# Nanobody design review: a DUF1801 domain-containing protein

The target was a DUF1801 domain-containing protein from Pseudomonadota.

Target sequence: MTAPGVDALLRSVADGKLRQDCYFLVKLMQNVVGEPARVCGDSVLGFGSRPGRAAGAEGDFRLGFAPRRNEITLYLGGGLEGLETIVARLGKYRAGKACLHLKGLDGINPTVLQQLLVEANARARAG

Starting nanobody, numbered sequentially along the chain: DVQLQASGGGSVQAGGSLRLSCVASQNKFEDMFFGWYRQVPGSQRERVALISFLVSMAAGSVEGRFTISRDNAKNSIYLQMNNLKPEDSAVYYCRAHNTSAYWGQGTQVTVSS

A model of the two together, with the target as the first chain:
Amino acid sequence: MTAPGVDALLRSVADGKLRQDCYFLVKLMQNVVGEPARVCGDSVLGFGSRPGRAAGAEGDFRLGFAPRRNEITLYLGGGLEGLETIVARLGKYRAGKACLHLKGLDGINPTVLQQLLVEANARARAG
Amino acid sequence: DVQLQASGGGSVQAGGSLRLSCVASQNKFEDMFFGWYRQVPGSQRERVALISFLVSMAAGSVEGRFTISRDNAKNSIYLQMNNLKPEDSAVYYCRAHNTSAYWGQGTQVTVSS
């Protein structure tokens, strides 16, 4: 189900609950994008490709995330512009420049998360 | 407010199977994550499975042996536990969350050698 490089990165996450959340996100993003995860750069799991990006290049994915020591950083390929209304309903998060930081899936609304990923994927695909 | 009623615990010999059930009160069932957690005395609760309306997974420590599922028509979440081992002995809890979290009461699972 999970490619060896992806599995190795996820198994390196020390916190078991955070690691489980990461595996869950792999399945969720694969469902939304319709493509399997791949390792991008050193620590990012990416899904899909964007127009005008070389295959396998860092940042060529439509959705992605990076497991951190105590949080997950979500990367939305088209950035956060235009997604503010959806993000406002997501639950517990900290916004970065073009990313969202979650302490895991606790405090996150699953319907809003899926809505966010679907819309972000569509926007990144268009553009 | 969501109320959760867990059941299906009991005693079984190693290698056996049990199925836990968790019935949720009406409203917003589809808008929640559901999980199964287990706890031995003196330890923190460990999540062993998580499900949303589209996706499910089990923890690596129980992968291939435990399967979480849901029946939206019955507002029910299940944990099928196969090839049980003594280290699976614990009190099992179901939990629902979106931005708030709700816990069911525990059901004891005891696996003997």

All structures and effects on binding here were computed rather than measured, and they may be mistaken.

## The binder loops around target Phe24 and Leu105

The first trial, Ser52Asn/His97Lys, was far inferior to the starting design by the score. Binder Ser52, in CDR2, had rested against target Phe24, while His97, in CDR3, had hydrogen-bonded to the backbone of target Leu105 and lain against Asp106. A flexible lysine may have been a poor substitute for that compact ring, but the variant could not be placed reliably and neither change was tested alone.

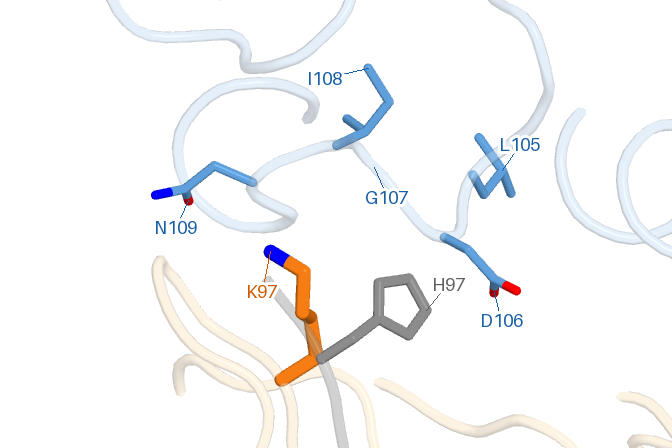
His97Lys beside target Leu105, Asp106 and Ile108, with the old side chain in gray, the new one in orange and target residues in blue. The close-ups each come from a single predicted structure, whose polar contacts are dashed; the text goes by what most predictions agree on, which may be fewer bonds.

With Phe33Val/Ser56Asn, the modelled interface deteriorated sharply. The ring of binder Phe33, in CDR1, had spanned a nonpolar patch formed by target Phe24, Leu105, Ile108 and Pro110, and Ser56 in CDR2 had made a backbone hydrogen bond to target Lys27. No dependable binding geometry emerged. Valine was plausibly too short for the patch, though the asparagine may also have contributed.

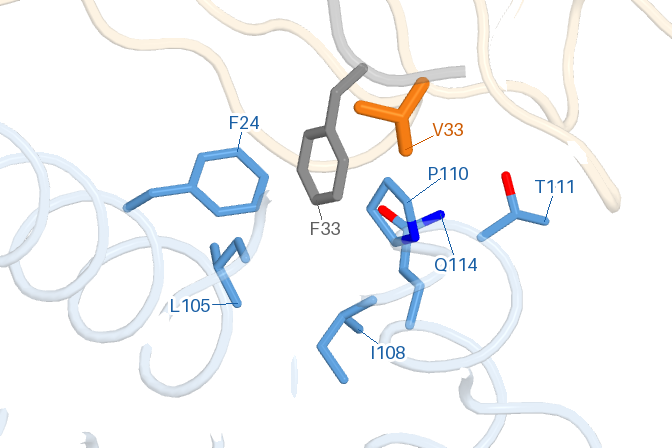
Phe33Val with target Phe24, Leu105, Ile108 and Pro110.

Leu50Lys was far inferior by the score. Binder Leu50, in CDR2, had sat against target Phe24, and with lysine there the nanobody's position became uncertain. The likely cost was putting a charge, which needs water or a polar partner, into a hydrophobic contact.

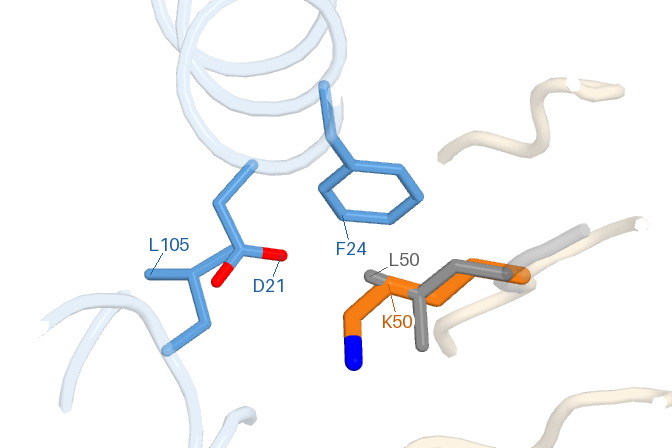
Leu50Lys near target Asp21, Phe24 and Leu105.

Phe33Ile brought a large deterioration in the modelled interface. Of the patch that the phenylalanine had covered, isoleucine reached only target Pro110. CDR3 loosened too: binder His97 no longer lay against target Asp106, and Asn98 lost its backbone pairing with target Ile108. Hydrophobicity alone seemed insufficient at position 33, where the reach of a flat ring may also have helped seat the neighbouring loop.

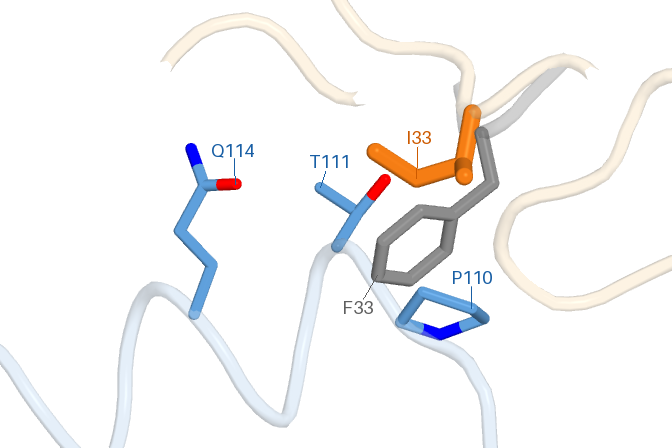
Phe33Ile near target Pro110, Thr111 and Gln114, with the old binder overlaid on the new pose.

## CDR2 and its neighbours along the target helices

Ser52His was superior by the score and replaced the starting design as the running best. Where the binder's serine had touched target Phe24, the histidine leaned on target Pro110. Rings often pack well against proline, and this apparently outweighed the loss of contact between binder Leu54 and target Gln114, and between binder Met57 and target Tyr23.

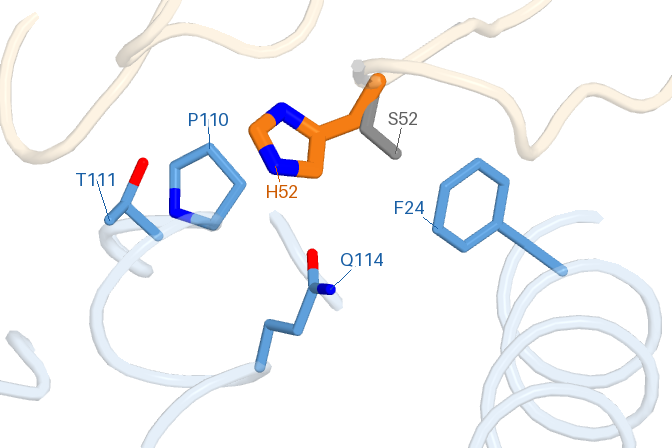
Ser52His among target Phe24, Pro110, Thr111 and Gln114.

After Ser56Glu, the modelled interface deteriorated greatly. The backbone hydrogen bond from binder position 56 to target Lys27 survived, and binder His52 even gained contact with target Phe24, so the contacts did not explain the result. The glutamate formed no salt bridge despite the nearby lysine.

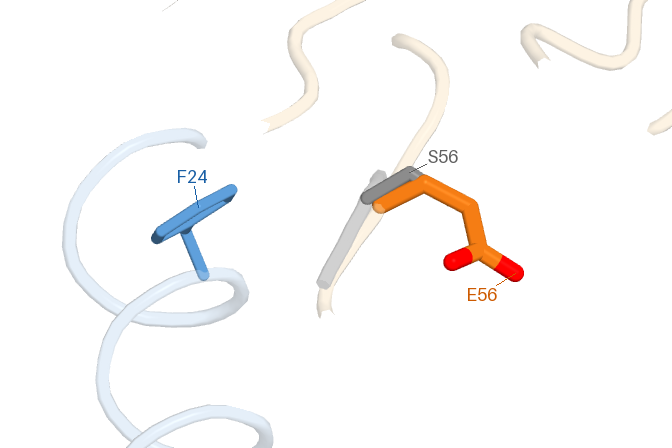
Ser56Glu shown with target Phe24.

By the score, Leu50Tyr was far inferior to the running best. The tyrosine kept the leucine's contact with target Phe24, reached Gln20, and hydrogen-bonded to the Asp21 side chain and the backbones of Gln20 and Asp21. Binder Met57 also regained target Tyr23. In CDR3, however, His97 and Asn98 lost their hydrogen bonds to the backbones of target Leu105 and Ile108. The larger ring may have shifted the nanobody, buying local contacts at the expense of more valuable ones.

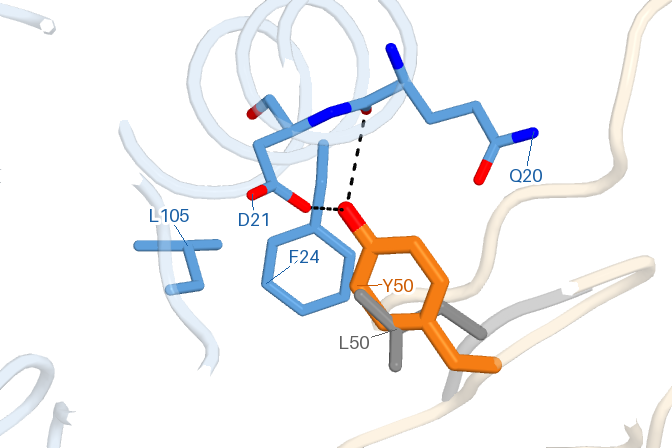
Leu50Tyr with target Gln20, Asp21, Phe24 and Leu105.

The modelled interface deteriorated severely with Val55Gly/Arg95Leu. Binder Val55, in CDR2, had nestled against target Phe24, Lys27 and Leu28, and Arg95, in CDR3, had formed a salt bridge with target Asp106 while lying near the like-charged Lys17. The pair of changes removed both a nonpolar side chain and an ion pair, and the complex had no well-defined arrangement. Either loss could have been responsible.

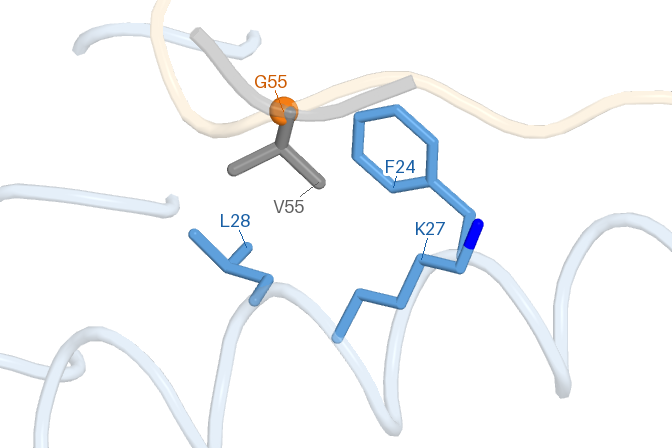
Val55Gly near target Phe24, Lys27 and Leu28, with the variant overlaid on the earlier design's pose.

Phe33Ser/Ser56Thr proved far inferior by the score and yielded no trustworthy placement. In the running best, binder Phe33 covered target Phe24, Leu105 and Pro110, which a small polar serine could hardly do. Threonine was a milder change at the position whose backbone bonded to target Lys27. Given the result for Phe33Ile alone, loss of the ring was the likelier cause.

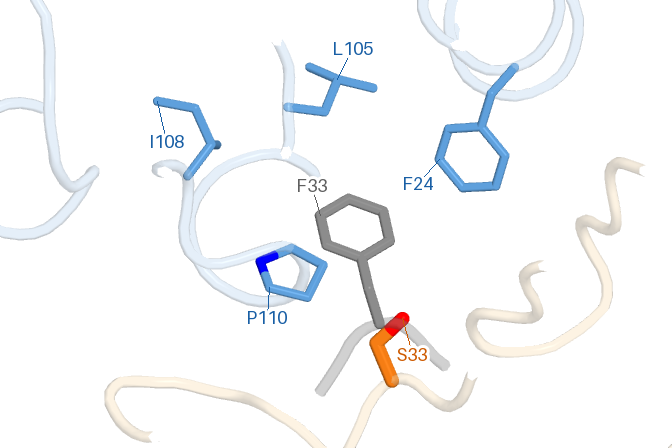
Phe33Ser with target Phe24, Leu105, Ile108 and Pro110.

Ile51Phe/Val55Pro made the modelled interface deteriorate steeply. Binder Ile51 had only grazed target Phe24, whereas Val55 had lain snugly against Phe24, Lys27 and Leu28. Proline restricts the backbone and a bulky phenylalanine might disturb the base of CDR2, but the docking was too uncertain to show either effect.

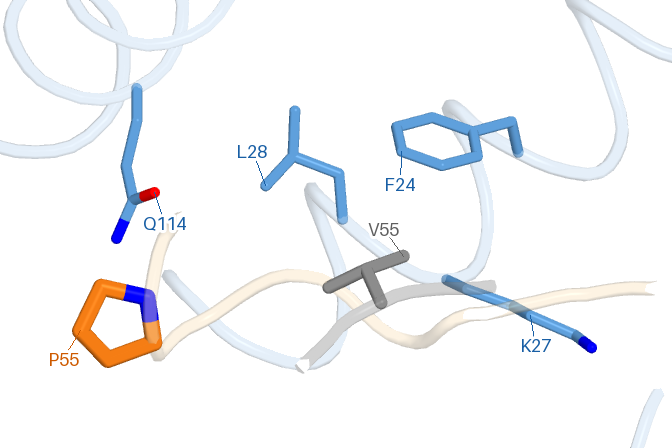
Val55Pro near target Phe24, Lys27 and Leu28, with the variant overlaid on the earlier design's pose.

With Val55Ile/Ala58Ser, the modelled interface improved, and both changes joined His52 in the running best. Binder Ile55 kept the valine's contacts with target Phe24 and Lys27 and reached Asn31, although Leu28 dropped out in this model. Binder position 58 had no persistent target contact before or after. A slightly longer branched side chain fitting the helix was the natural reading, but an indirect contribution from the serine could not be excluded.

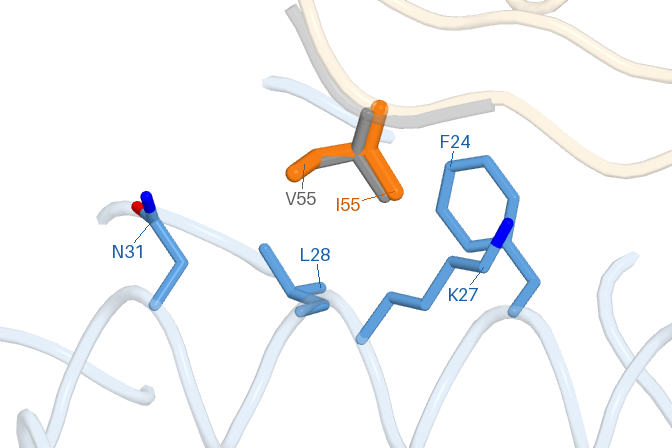
Val55Ile against target Phe24, Lys27, Leu28 and Asn31.

## The Phe24 patch and the charges at Lys17 and Asp106

Leu50Ala/Ile51Ala was far inferior by the score. Neither alanine maintained contact with the target, so Phe24 lost the cover of binder Leu50 and the light touch of Ile51. In the binder framework, Tyr37 switched its hydrogen bond from target Lys17 to Asp106, and Arg47 gained a salt bridge to Asp106 while losing its packing against Gln20. Binder Phe53 picked up target Gln114. The nanobody seemed to have shifted, without the new contacts making up for the lost ones.

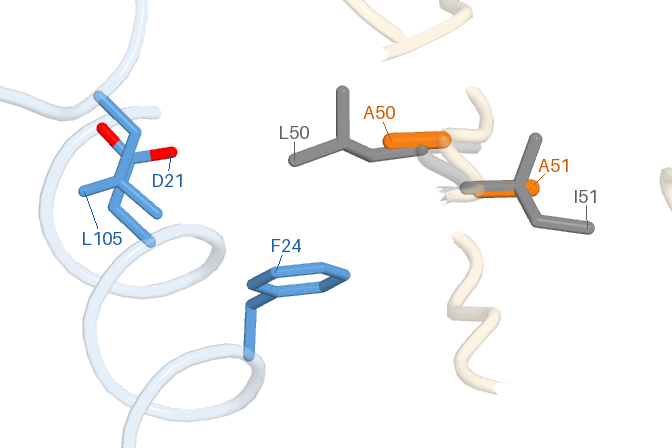
Leu50Ala/Ile51Ala near target Asp21, Phe24 and Leu105.

A large deterioration of the modelled interface followed Leu50Val/Ser56Val. The model settled on no reliable orientation, so it could not show whether binder position 50 still met target Phe24 or position 56 still bonded to Lys27. Valine may have been too short at 50, or its lack of a hydroxyl may have mattered at 56.

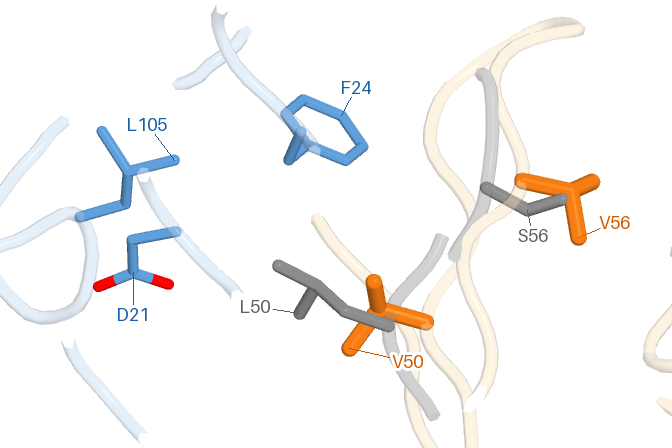
Leu50Val/Ser56Val with target Asp21, Phe24 and Leu105.

Phe33Gly/Arg95Lys came out far inferior by the score. Binder Lys95 preserved the arginine's salt bridge to target Asp106 and its proximity to Lys17. Gly33, however, merely brushed target Pro110 and left Phe24 and Leu105 without the ring. Other contacts rearranged: binder Arg47 paired with target Asp106, while binder Tyr37 released target Lys17 and Met57 released Gln20. The emptied patch was the more probable cause, though the lysine was never tested separately.

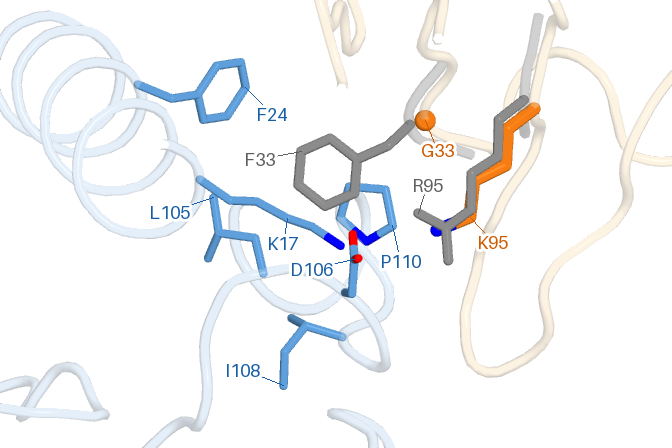
Phe33Gly/Arg95Lys with target Lys17, Phe24, Leu105, Asp106 and Pro110.

## The edge at target Pro110 and Thr111

Met32Ile was inferior to the running best by the score. This CDR1 position of the binder skimmed target Pro110 both before and after, so the contacts offered no explanation. Branching close to the backbone might have altered the loop beside Phe33.

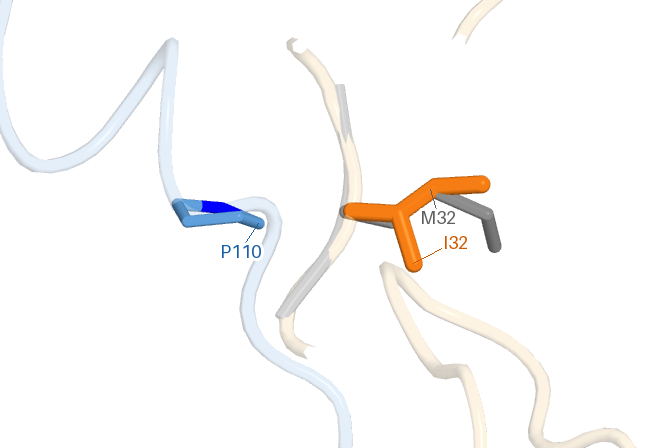
Met32Ile beside target Pro110.

The modelled interface improved with His52Phe/Ser56Thr, and both changes were carried into the running best. Binder His52 had leaned only on target Pro110, whereas Phe52 bridged Phe24, Pro110, Thr111 and Gln114. Thr56 kept the backbone hydrogen bond to target Lys27, and binder Arg47 stopped packing against target Gln20. A nonpolar ring joining two target helices was the likely source of the gain, although the pairing did not prove it. Threonine was at least tolerated, which reinforced the suspicion that Phe33Ser had caused the earlier loss.

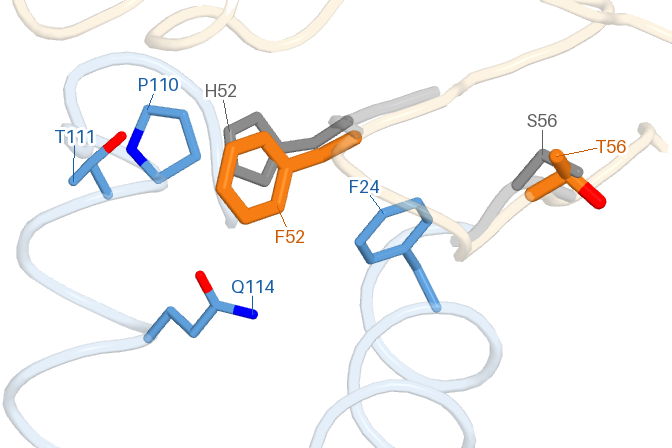
His52Phe/Ser56Thr with target Phe24, Pro110, Thr111 and Gln114.

Asp31Leu/Phe52Trp was inferior by the score. Binder Leu31, in CDR1, replaced the aspartate's hydrogen bond to target Thr111 with plain packing. Trp52 retained target Phe24, Pro110 and Gln114 but not Thr111. Binder Met57 regained target Tyr23, while binder Tyr37 lost its bond to target Lys17 and Ile55 lost Asn31. The missing polar partner for Thr111, an oversized ring, or both could have accounted for the decline.

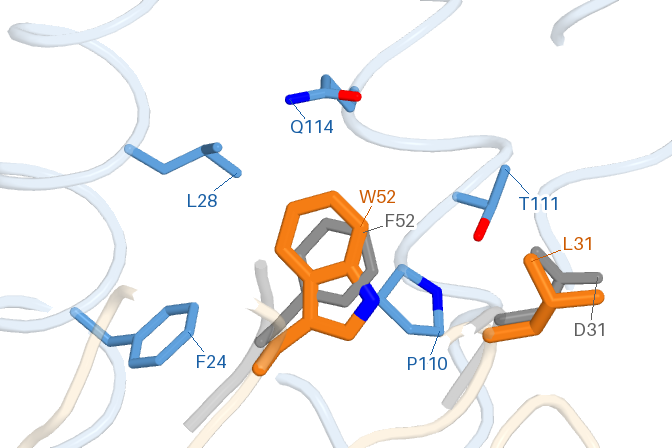
Asp31Leu/Phe52Trp with target Phe24, Leu28, Pro110, Thr111 and Gln114.

## The complex as a whole

The best design overall carried Ser52Phe/Val55Ile/Ser56Thr/Ala58Ser. It was far superior to the start by the score, and its interface was predicted with confidence.

Final sequence: DVQLQASGGGSVQAGGSLRLSCVASQNKFEDMFFGWYRQVPGSQRERVALIFFLITMSAGSVEGRFTISRDNAKNSIYLQMNNLKPEDSAVYYCRAHNTSAYWGQGTQVTVSS

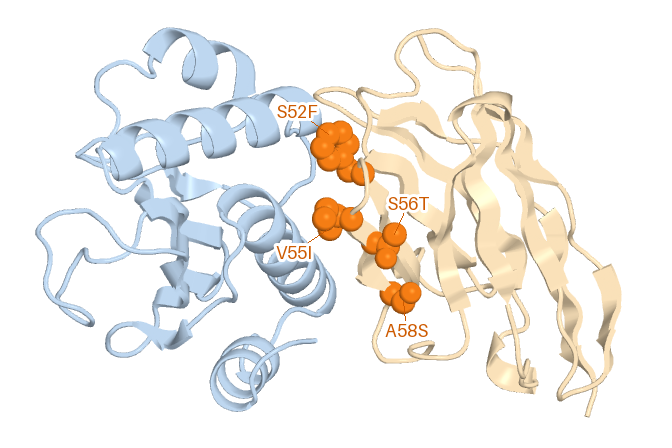
The whole final complex, with the target in pale blue, the binder in pale orange and the side chains that differ from the start as orange spheres.

## What the predictions favored at this target

The predictions favored close nonpolar cover of target Phe24, supplied by binder Phe33, Leu50, Phe52, Ile55 and Met57. Position 33 appeared to need an aromatic ring that also reached target Leu105 and Pro110, and position 50 a nonpolar side chain of leucine's size. At 52, a single ring against target Pro110 did well, with phenylalanine spanning the most surface. At 55, a branched aliphatic residue suited target Lys27, Leu28 and Asn31. Position 56 bonded through its backbone and accepted serine or threonine.

Polar contacts surrounded this core in the final model. Binder Asp31 bonded to target Thr111, and framework Tyr37 and Arg47 engaged target Lys17, with Arg47 also holding Gln20 and Asp21. In CDR3, Arg95 paired with target Asp106, while His97 and Asn98 bonded to the backbones of target Leu105 and Ile108. These looked worth preserving, although none was changed in isolation.

The clearest predicted liabilities were isoleucine at binder position 32, loss of the ring at 33, lysine or tyrosine at 50, and glutamate at 56. Smaller residues at 50, tryptophan at 52, and glycine or proline at 55 were disfavored only in combination with other changes. New hydrogen bonds did not make up for predicted losses in the packing around target Phe24 or in the hold of CDR3 on the target backbone.